# Mutating a minibinder against a halobacterial UspA family nucleotide-binding protein

Target sequence: MDSILVLISDEEPNDQLLSAAVQYVSGSDTSVVVCRLVDEERYRSGIQQDARSGAEMNSVAELEESAKAEALSVSESAFPADVATTAIGIVGVGPDAVLDIADEYDCDHVFLAGRKRSPVGKALFGDLTQQVVLEFDGPVTIVTSDD

Starting binder sequence: HPPVPIVTIDEKKYGLSKTLLSLMMMSKLAPKAFEALQKEGEISEELQEEIVEEVEEEYPEEAEELKKEFEKLDN

All structures here are modelled, and every effect on binding is a computer's judgement of the modelled interface, not a measurement.

## Trial 1

What does V4N/P5R/P31L do to the starting binder?

Prediction: Computed binding goes up, and this design becomes the incumbent. In the binder's opening loop, N4 stays against target Q16 and trades contact with T144 for a hydrogen bond to the D146 backbone. R5 keeps the backbone pairing with target T144 and adds a further bond to it. In binder helix 2, L31 retains target L124 and F125 and also reaches I142, while binder F34 leaves F125. The longer hydrophobic side chain plausibly suits this greasy patch, but no mutation can be credited individually.

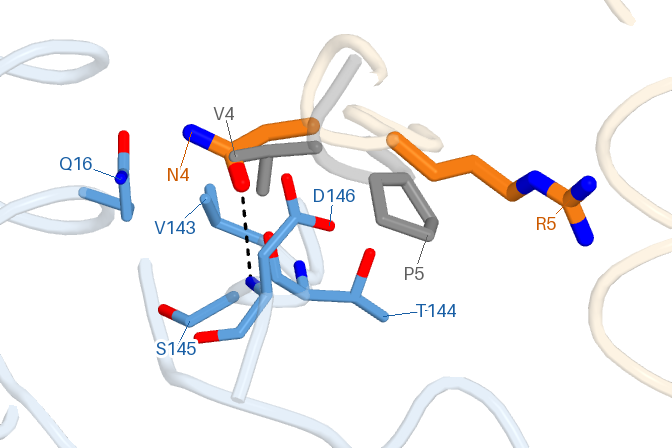
V4N and P5R near target Q16, T144 and D146, with old side chains gray, new ones orange and target residues blue. Here and below, any dashes link polar atoms that lie close in one sampled model; the text goes by what most predictions agree on, which may be fewer bonds.

## Trial 2

How does the incumbent respond to V7E/K12H/K18H?

Prediction: It is far less likely to bind, by the model, which finds no reliable placement for it. In the incumbent, strand residue V7 pairs with the backbone of target I142, loop residue K12 forms a salt bridge with target D137, and K18 in helix 1 bonds to the backbone of target L134. Shorter, mostly neutral histidines may replace the lysines poorly, or glutamate may unsettle the strand.

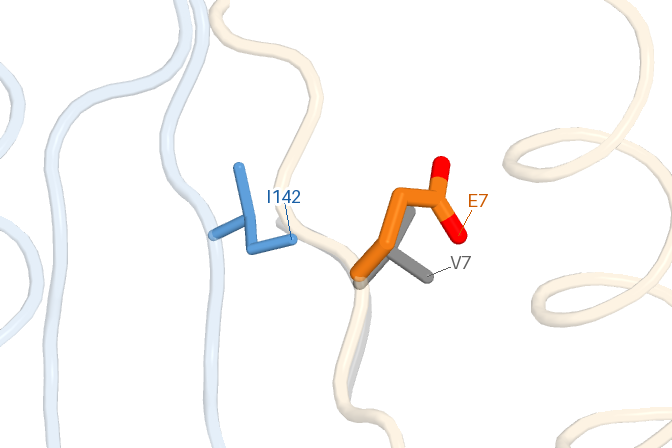
V7E shown with target I142.

## Trial 3

What happens with V7I alone?

Prediction: The mutation is predicted to be tolerated, with no real change, so the incumbent stays. Binder I7 makes the same backbone pairing with target I142. Valine and isoleucine are both β-branched and comfortable in strands, which probably makes them interchangeable here.

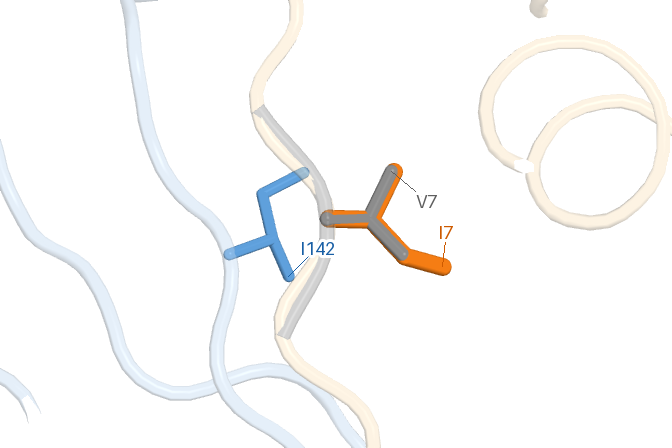
V7I beside target I142.

## Trial 4

Does P2N/S22L/M25V help or hurt?

Prediction: It is expected to hurt, and is dropped. In binder helix 1, L22 extends beyond target L134 to Q130 and V133, but V25 loses methionine's hold on target F125, Q130 and V133. Binder position 2 still only grazes target D146. The binder shifts, its K18 finds new backbone partners, and its K12 salt bridge and the contact of its I9 with target I142 disappear. Valine may be too short to replace M25, though that change is not isolated.

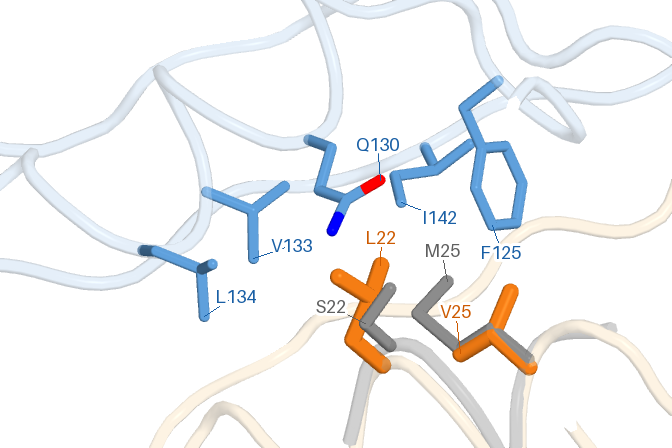
S22L and M25V near target F125, Q130, V133 and L134, with the old binder overlaid on the new pose.

## Trial 5

What is the effect of P2K/V7L?

Prediction: Computed binding goes down, so the incumbent holds. Binder K2 merely brushes target D146 and D147, and L7 keeps the backbone pairing with I142. Elsewhere, binder I9 loses target I142 and binder A30 loses target F125. Leucine lacks β-branching and may seat the strand less well, but K2 could also be responsible.

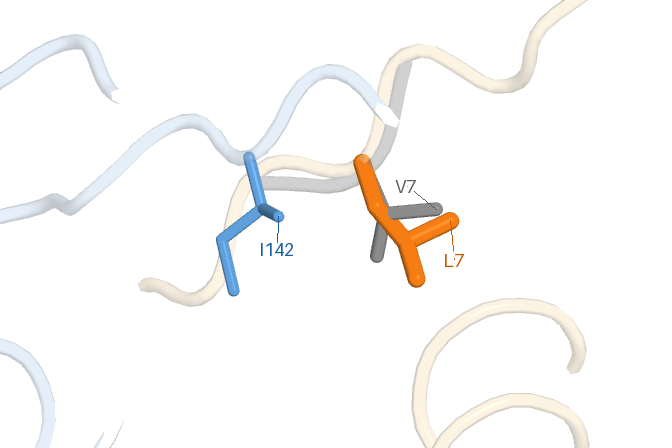
V7L beside target I142.

## Trial 6

How does R5G/E58D fare?

Prediction: The pair is predicted to be advantageous and is carried into a new incumbent. Binder G5 bonds to target T144 through its backbone just as R5 did, so the arginine side chain appears dispensable. Position 58, in binder helix 3, has no lasting target contact before or after. The contacts do not explain the gain.

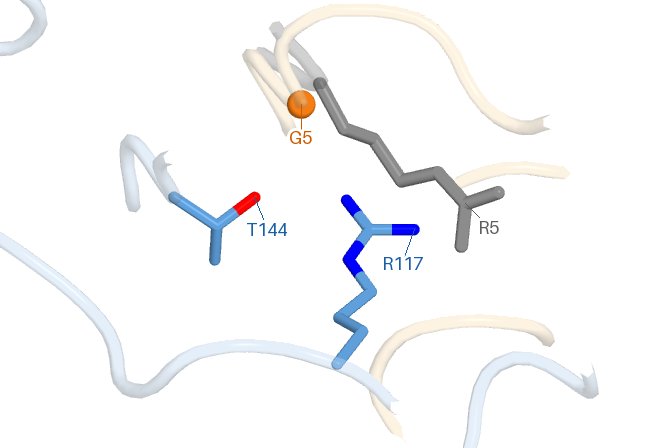
R5G near target R117 and T144.

## Trial 7

What follows from I9A/M25R/K32M?

Prediction: The set is expected to hurt badly and is discarded, with no dependable complex emerging. In the incumbent, strand residue I9 rests against target V133 and pairs with V140, while M25 covers target F125, Q130, V133 and L134. K32, in binder helix 2, only skims target V120 and G121. Shrinking one hydrophobic anchor while putting a charge on another is a likely cause.

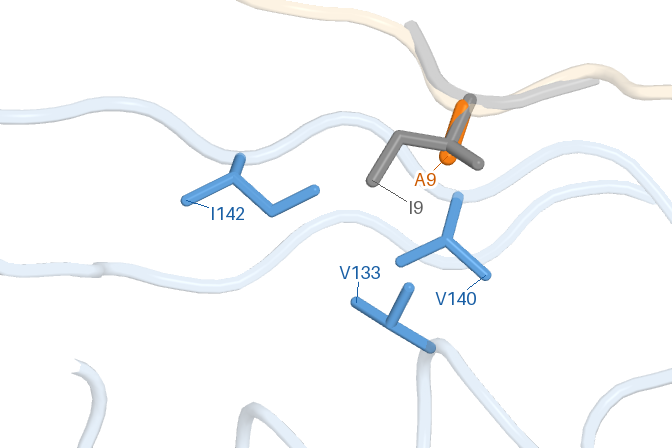
I9A shown with target V133, V140 and I142.

## Trial 8

Where does I6L/E11S/K12Y leave the binder?

Prediction: It is less likely to bind, by the model, and the incumbent remains. On the binder strand, L6 keeps target V143 but loses A20. In the following loop, S11 and Y12 give up faint contacts with target F136 and D137, and binder L31 also loses target I142. Isoleucine's shape may bridge A20 and V143 better, although the loop mutations confound the comparison.

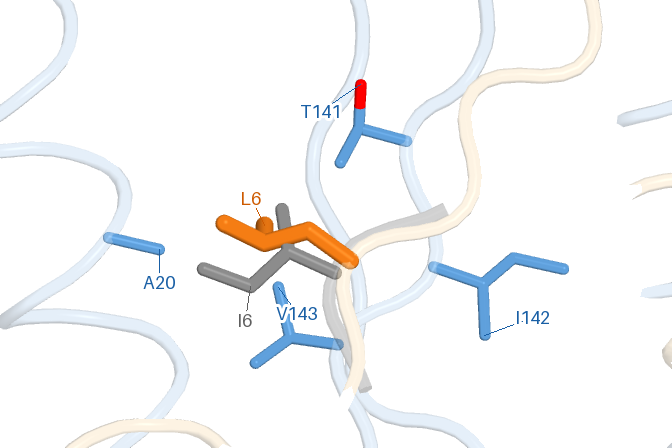
I6L near target A20 and V143.

## Trial 9

What do the conservative swaps I9L/L21V do?

Prediction: Computed binding goes down sharply, and neither is kept. Binder L9 preserves contact with target V133 and pairing with V140. In binder helix 1, V21 still meets target L134 but no longer reaches V133. So small a contact change hardly explains the size of the drop, though it suggests that exact shape matters around V133.

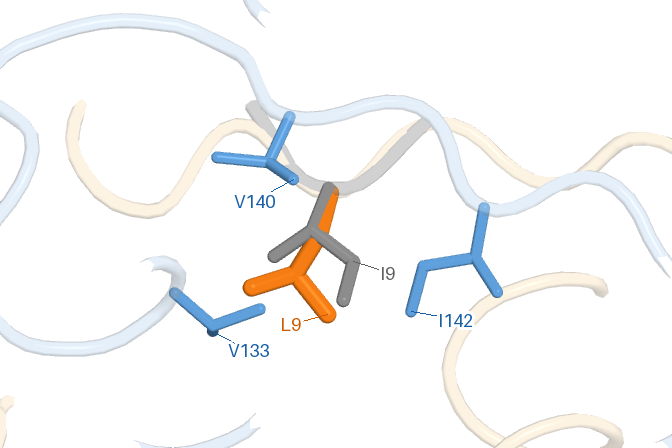
I9L among target V133, V140 and I142.

## Trial 10

What does the model make of L21A/E54D?

Prediction: The pair is predicted to be very damaging and is rejected. Binder L21 lies against target V133 and L134, whereas A21 scarcely reaches V133. In binder helix 3, D54 loses a marginal contact with target K122. Binder I6 also loses target A20, and binder L31 loses target F125 and I142. New bonds from binder K18 to the target backbone do not compensate. Together with trial 9, this suggests that position 21 needs leucine's bulk, though neither trial isolates it.

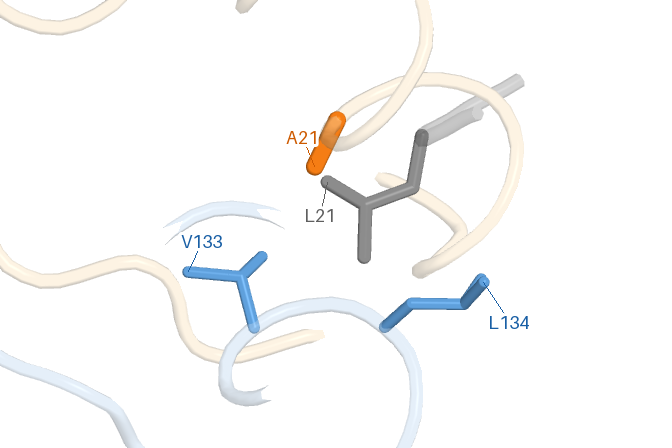
L21A near target V133 and L134.

## Trial 11

What does D10M change on its own?

Prediction: Computed binding goes down, so aspartate stays. Binder D10, just past the strand, sits against target P139, which methionine only brushes. A compact polar residue may fit this loop better than a long, flexible hydrophobic one.

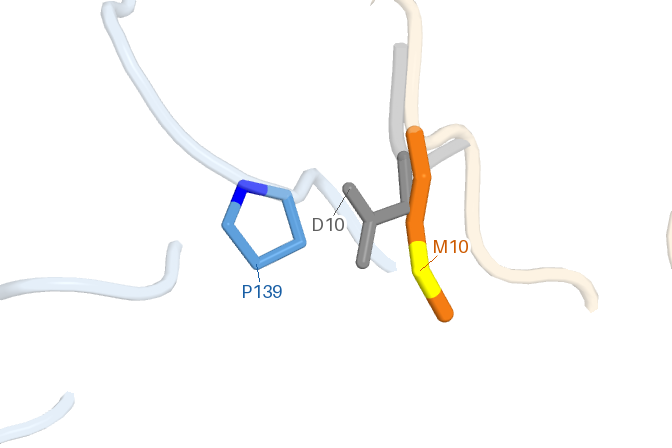
D10M beside target P139.

## Trial 12

How does the single mutation I9T perform?

Prediction: The binder is much less likely to bind, by the model, and the incumbent stands. Binder T9 keeps target V133 and the V140 pairing, and even adds a hydrogen bond to the V140 backbone, while binder L31 loses target I142. Threonine is β-branched like isoleucine, but smaller and polar. Hydrophobic filling here is apparently worth more than the added bond.

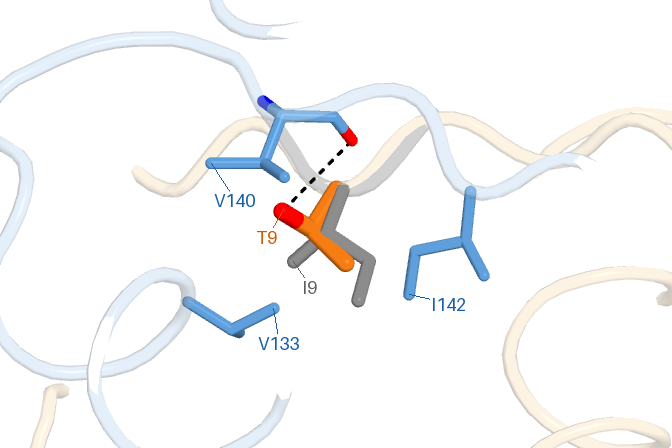
I9T among target V133, V140 and I142.

## Trial 13

And what about I9P?

Prediction: It is expected to hurt severely and is not adopted. Binder P9 has no sustained target contact, and proline lacks the backbone NH used in strand pairing. The binder strand slips along by one residue: T8 takes over target V133 and V140, and I6 pairs with target I142 while leaving A20 and V143. Binder G5 loses its pairing with target T144. This alternative register appears to be a poor substitute.

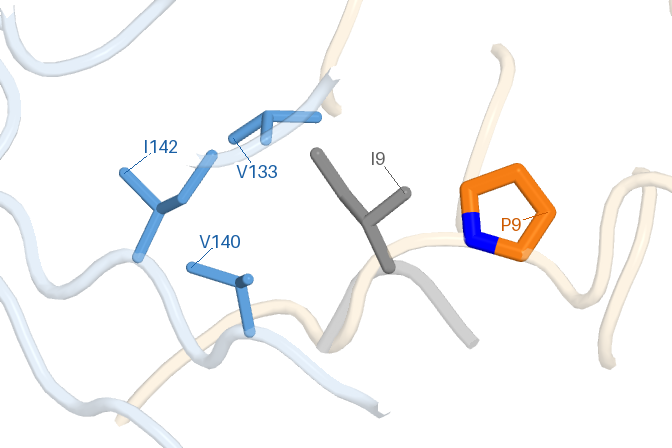
I9P shown with target V133, V140 and I142.

## Trial 14

What comes of I6N/K18L/E54R?

Prediction: Computed binding goes down steeply, leaving the incumbent in place. Binder N6 retains target V143 but loses A20, as L6 did. Binder L18 cannot make lysine's side-chain bond to the target L134 backbone and only grazes that residue. Binder R54 loses the slight contact with target K122. A polar group on a hydrophobic spot and a missing hydrogen bond could both contribute.

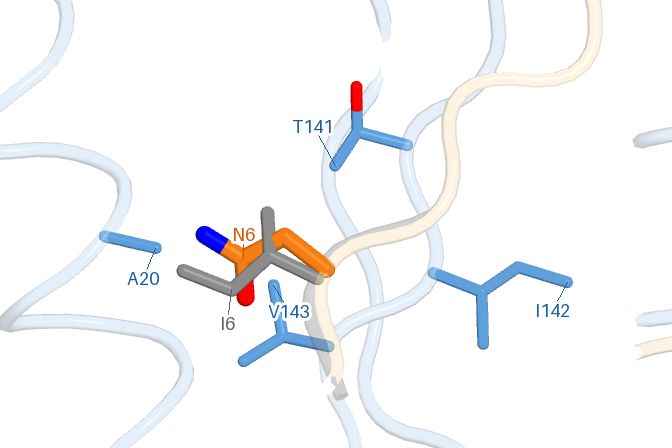
I6N near target A20 and V143.

## Trial 15

Which way does D10S/K28E move the design?

Prediction: It is predicted to be strongly damaging and is set aside. Binder S10 has only a weak contact with target P139, echoing M10, and binder L31 loses target I142. In the loop after binder helix 1, E28 keeps lysine's contacts with target K122 and L124 and its backbone pairing with A123. The charge reversal might look attractive beside K122, but no salt bridge appears. The contacts leave the size of the loss largely unexplained.

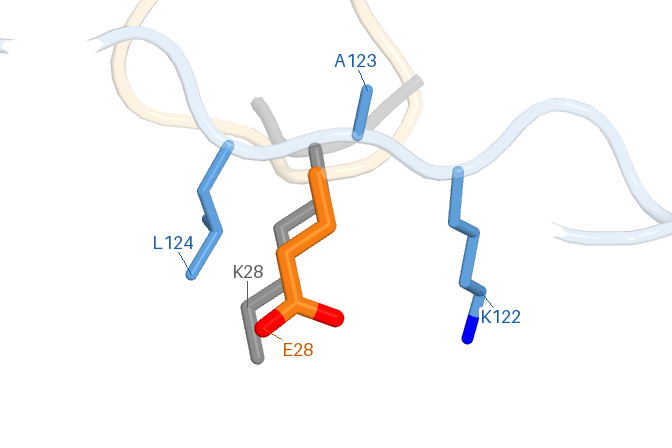
K28E near target K122, A123 and L124.

## Trial 16

What is the result of E11K?

Prediction: It is expected to help, and becomes the incumbent. Binder E11 only brushes target F136, whereas K11 hydrogen-bonds to the backbone of target V133, L134 and F136. A target helix ends here, and its exposed carbonyl oxygens probably welcome a positive amine more than a carboxylate. Binder K18 also gains a salt bridge with target E135. Binder L31 loses target I142, so that contact seems inessential.

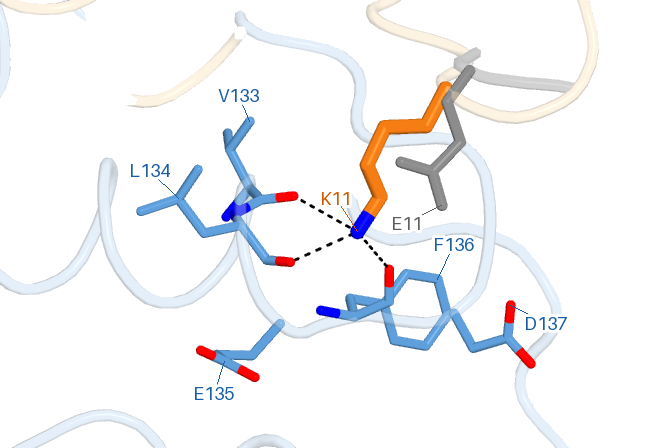
E11K near target V133, L134 and F136.

## The best design

The design from trial 16 is the best overall, carrying V4N/P5G/E11K/P31L/E58D relative to the start. Its computed binding is far above that of the starting binder, and its interface is modelled with confidence.

Final binder sequence: HPPNGIVTIDKKKYGLSKTLLSLMMMSKLALKAFEALQKEGEISEELQEEIVEEVEEDYPEEAEELKKEFEKLDN

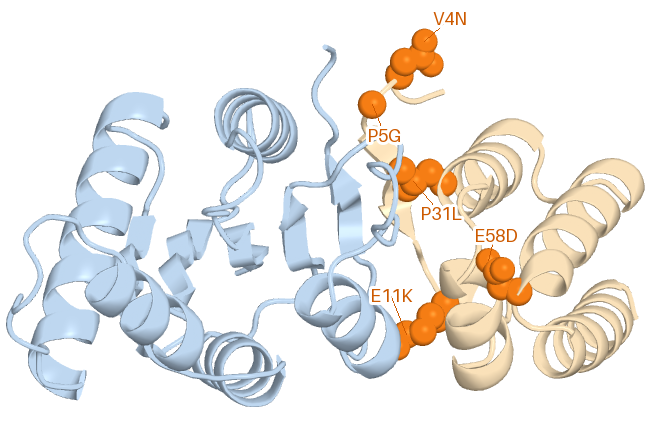
The whole final complex, with the target pale blue, the binder pale orange and side chains that differ from the start as orange spheres.

## What this target wants from a binder

The predictions favor a binder strand that pairs in register with the target: binder G5 with T144, V7 with I142 and I9 with V140, alongside a hydrogen bond from binder T8 to target T141. Position 5 needs no side chain, and position 7 accepts valine or isoleucine. Isoleucine is favored at 9, against target V133 and I142, and more tentatively at 6, against target A20 and V143.

They also favor hydrophobic cover for target L124, F125, V133 and L134. Binder L21, M25, A30 and L31 supply it, with small S22 beside L134. The evidence for sizeable side chains at 21 and 25 comes only from combined mutations.

Among polar binder residues, the model prefers aspartate at 10 against target P139 and lysine at 11 to cap the target helix. Lysine at 18, which pairs with target E135, also looks worth keeping.

The predictions argue most clearly against threonine or proline at binder position 9 and methionine at 10. Less certainly, they disfavor shrinking 21 or 25, placing a charge at 25, or making 6 polar. An extra hydrogen bond is not predicted to make up for lost hydrophobic fit around target V133.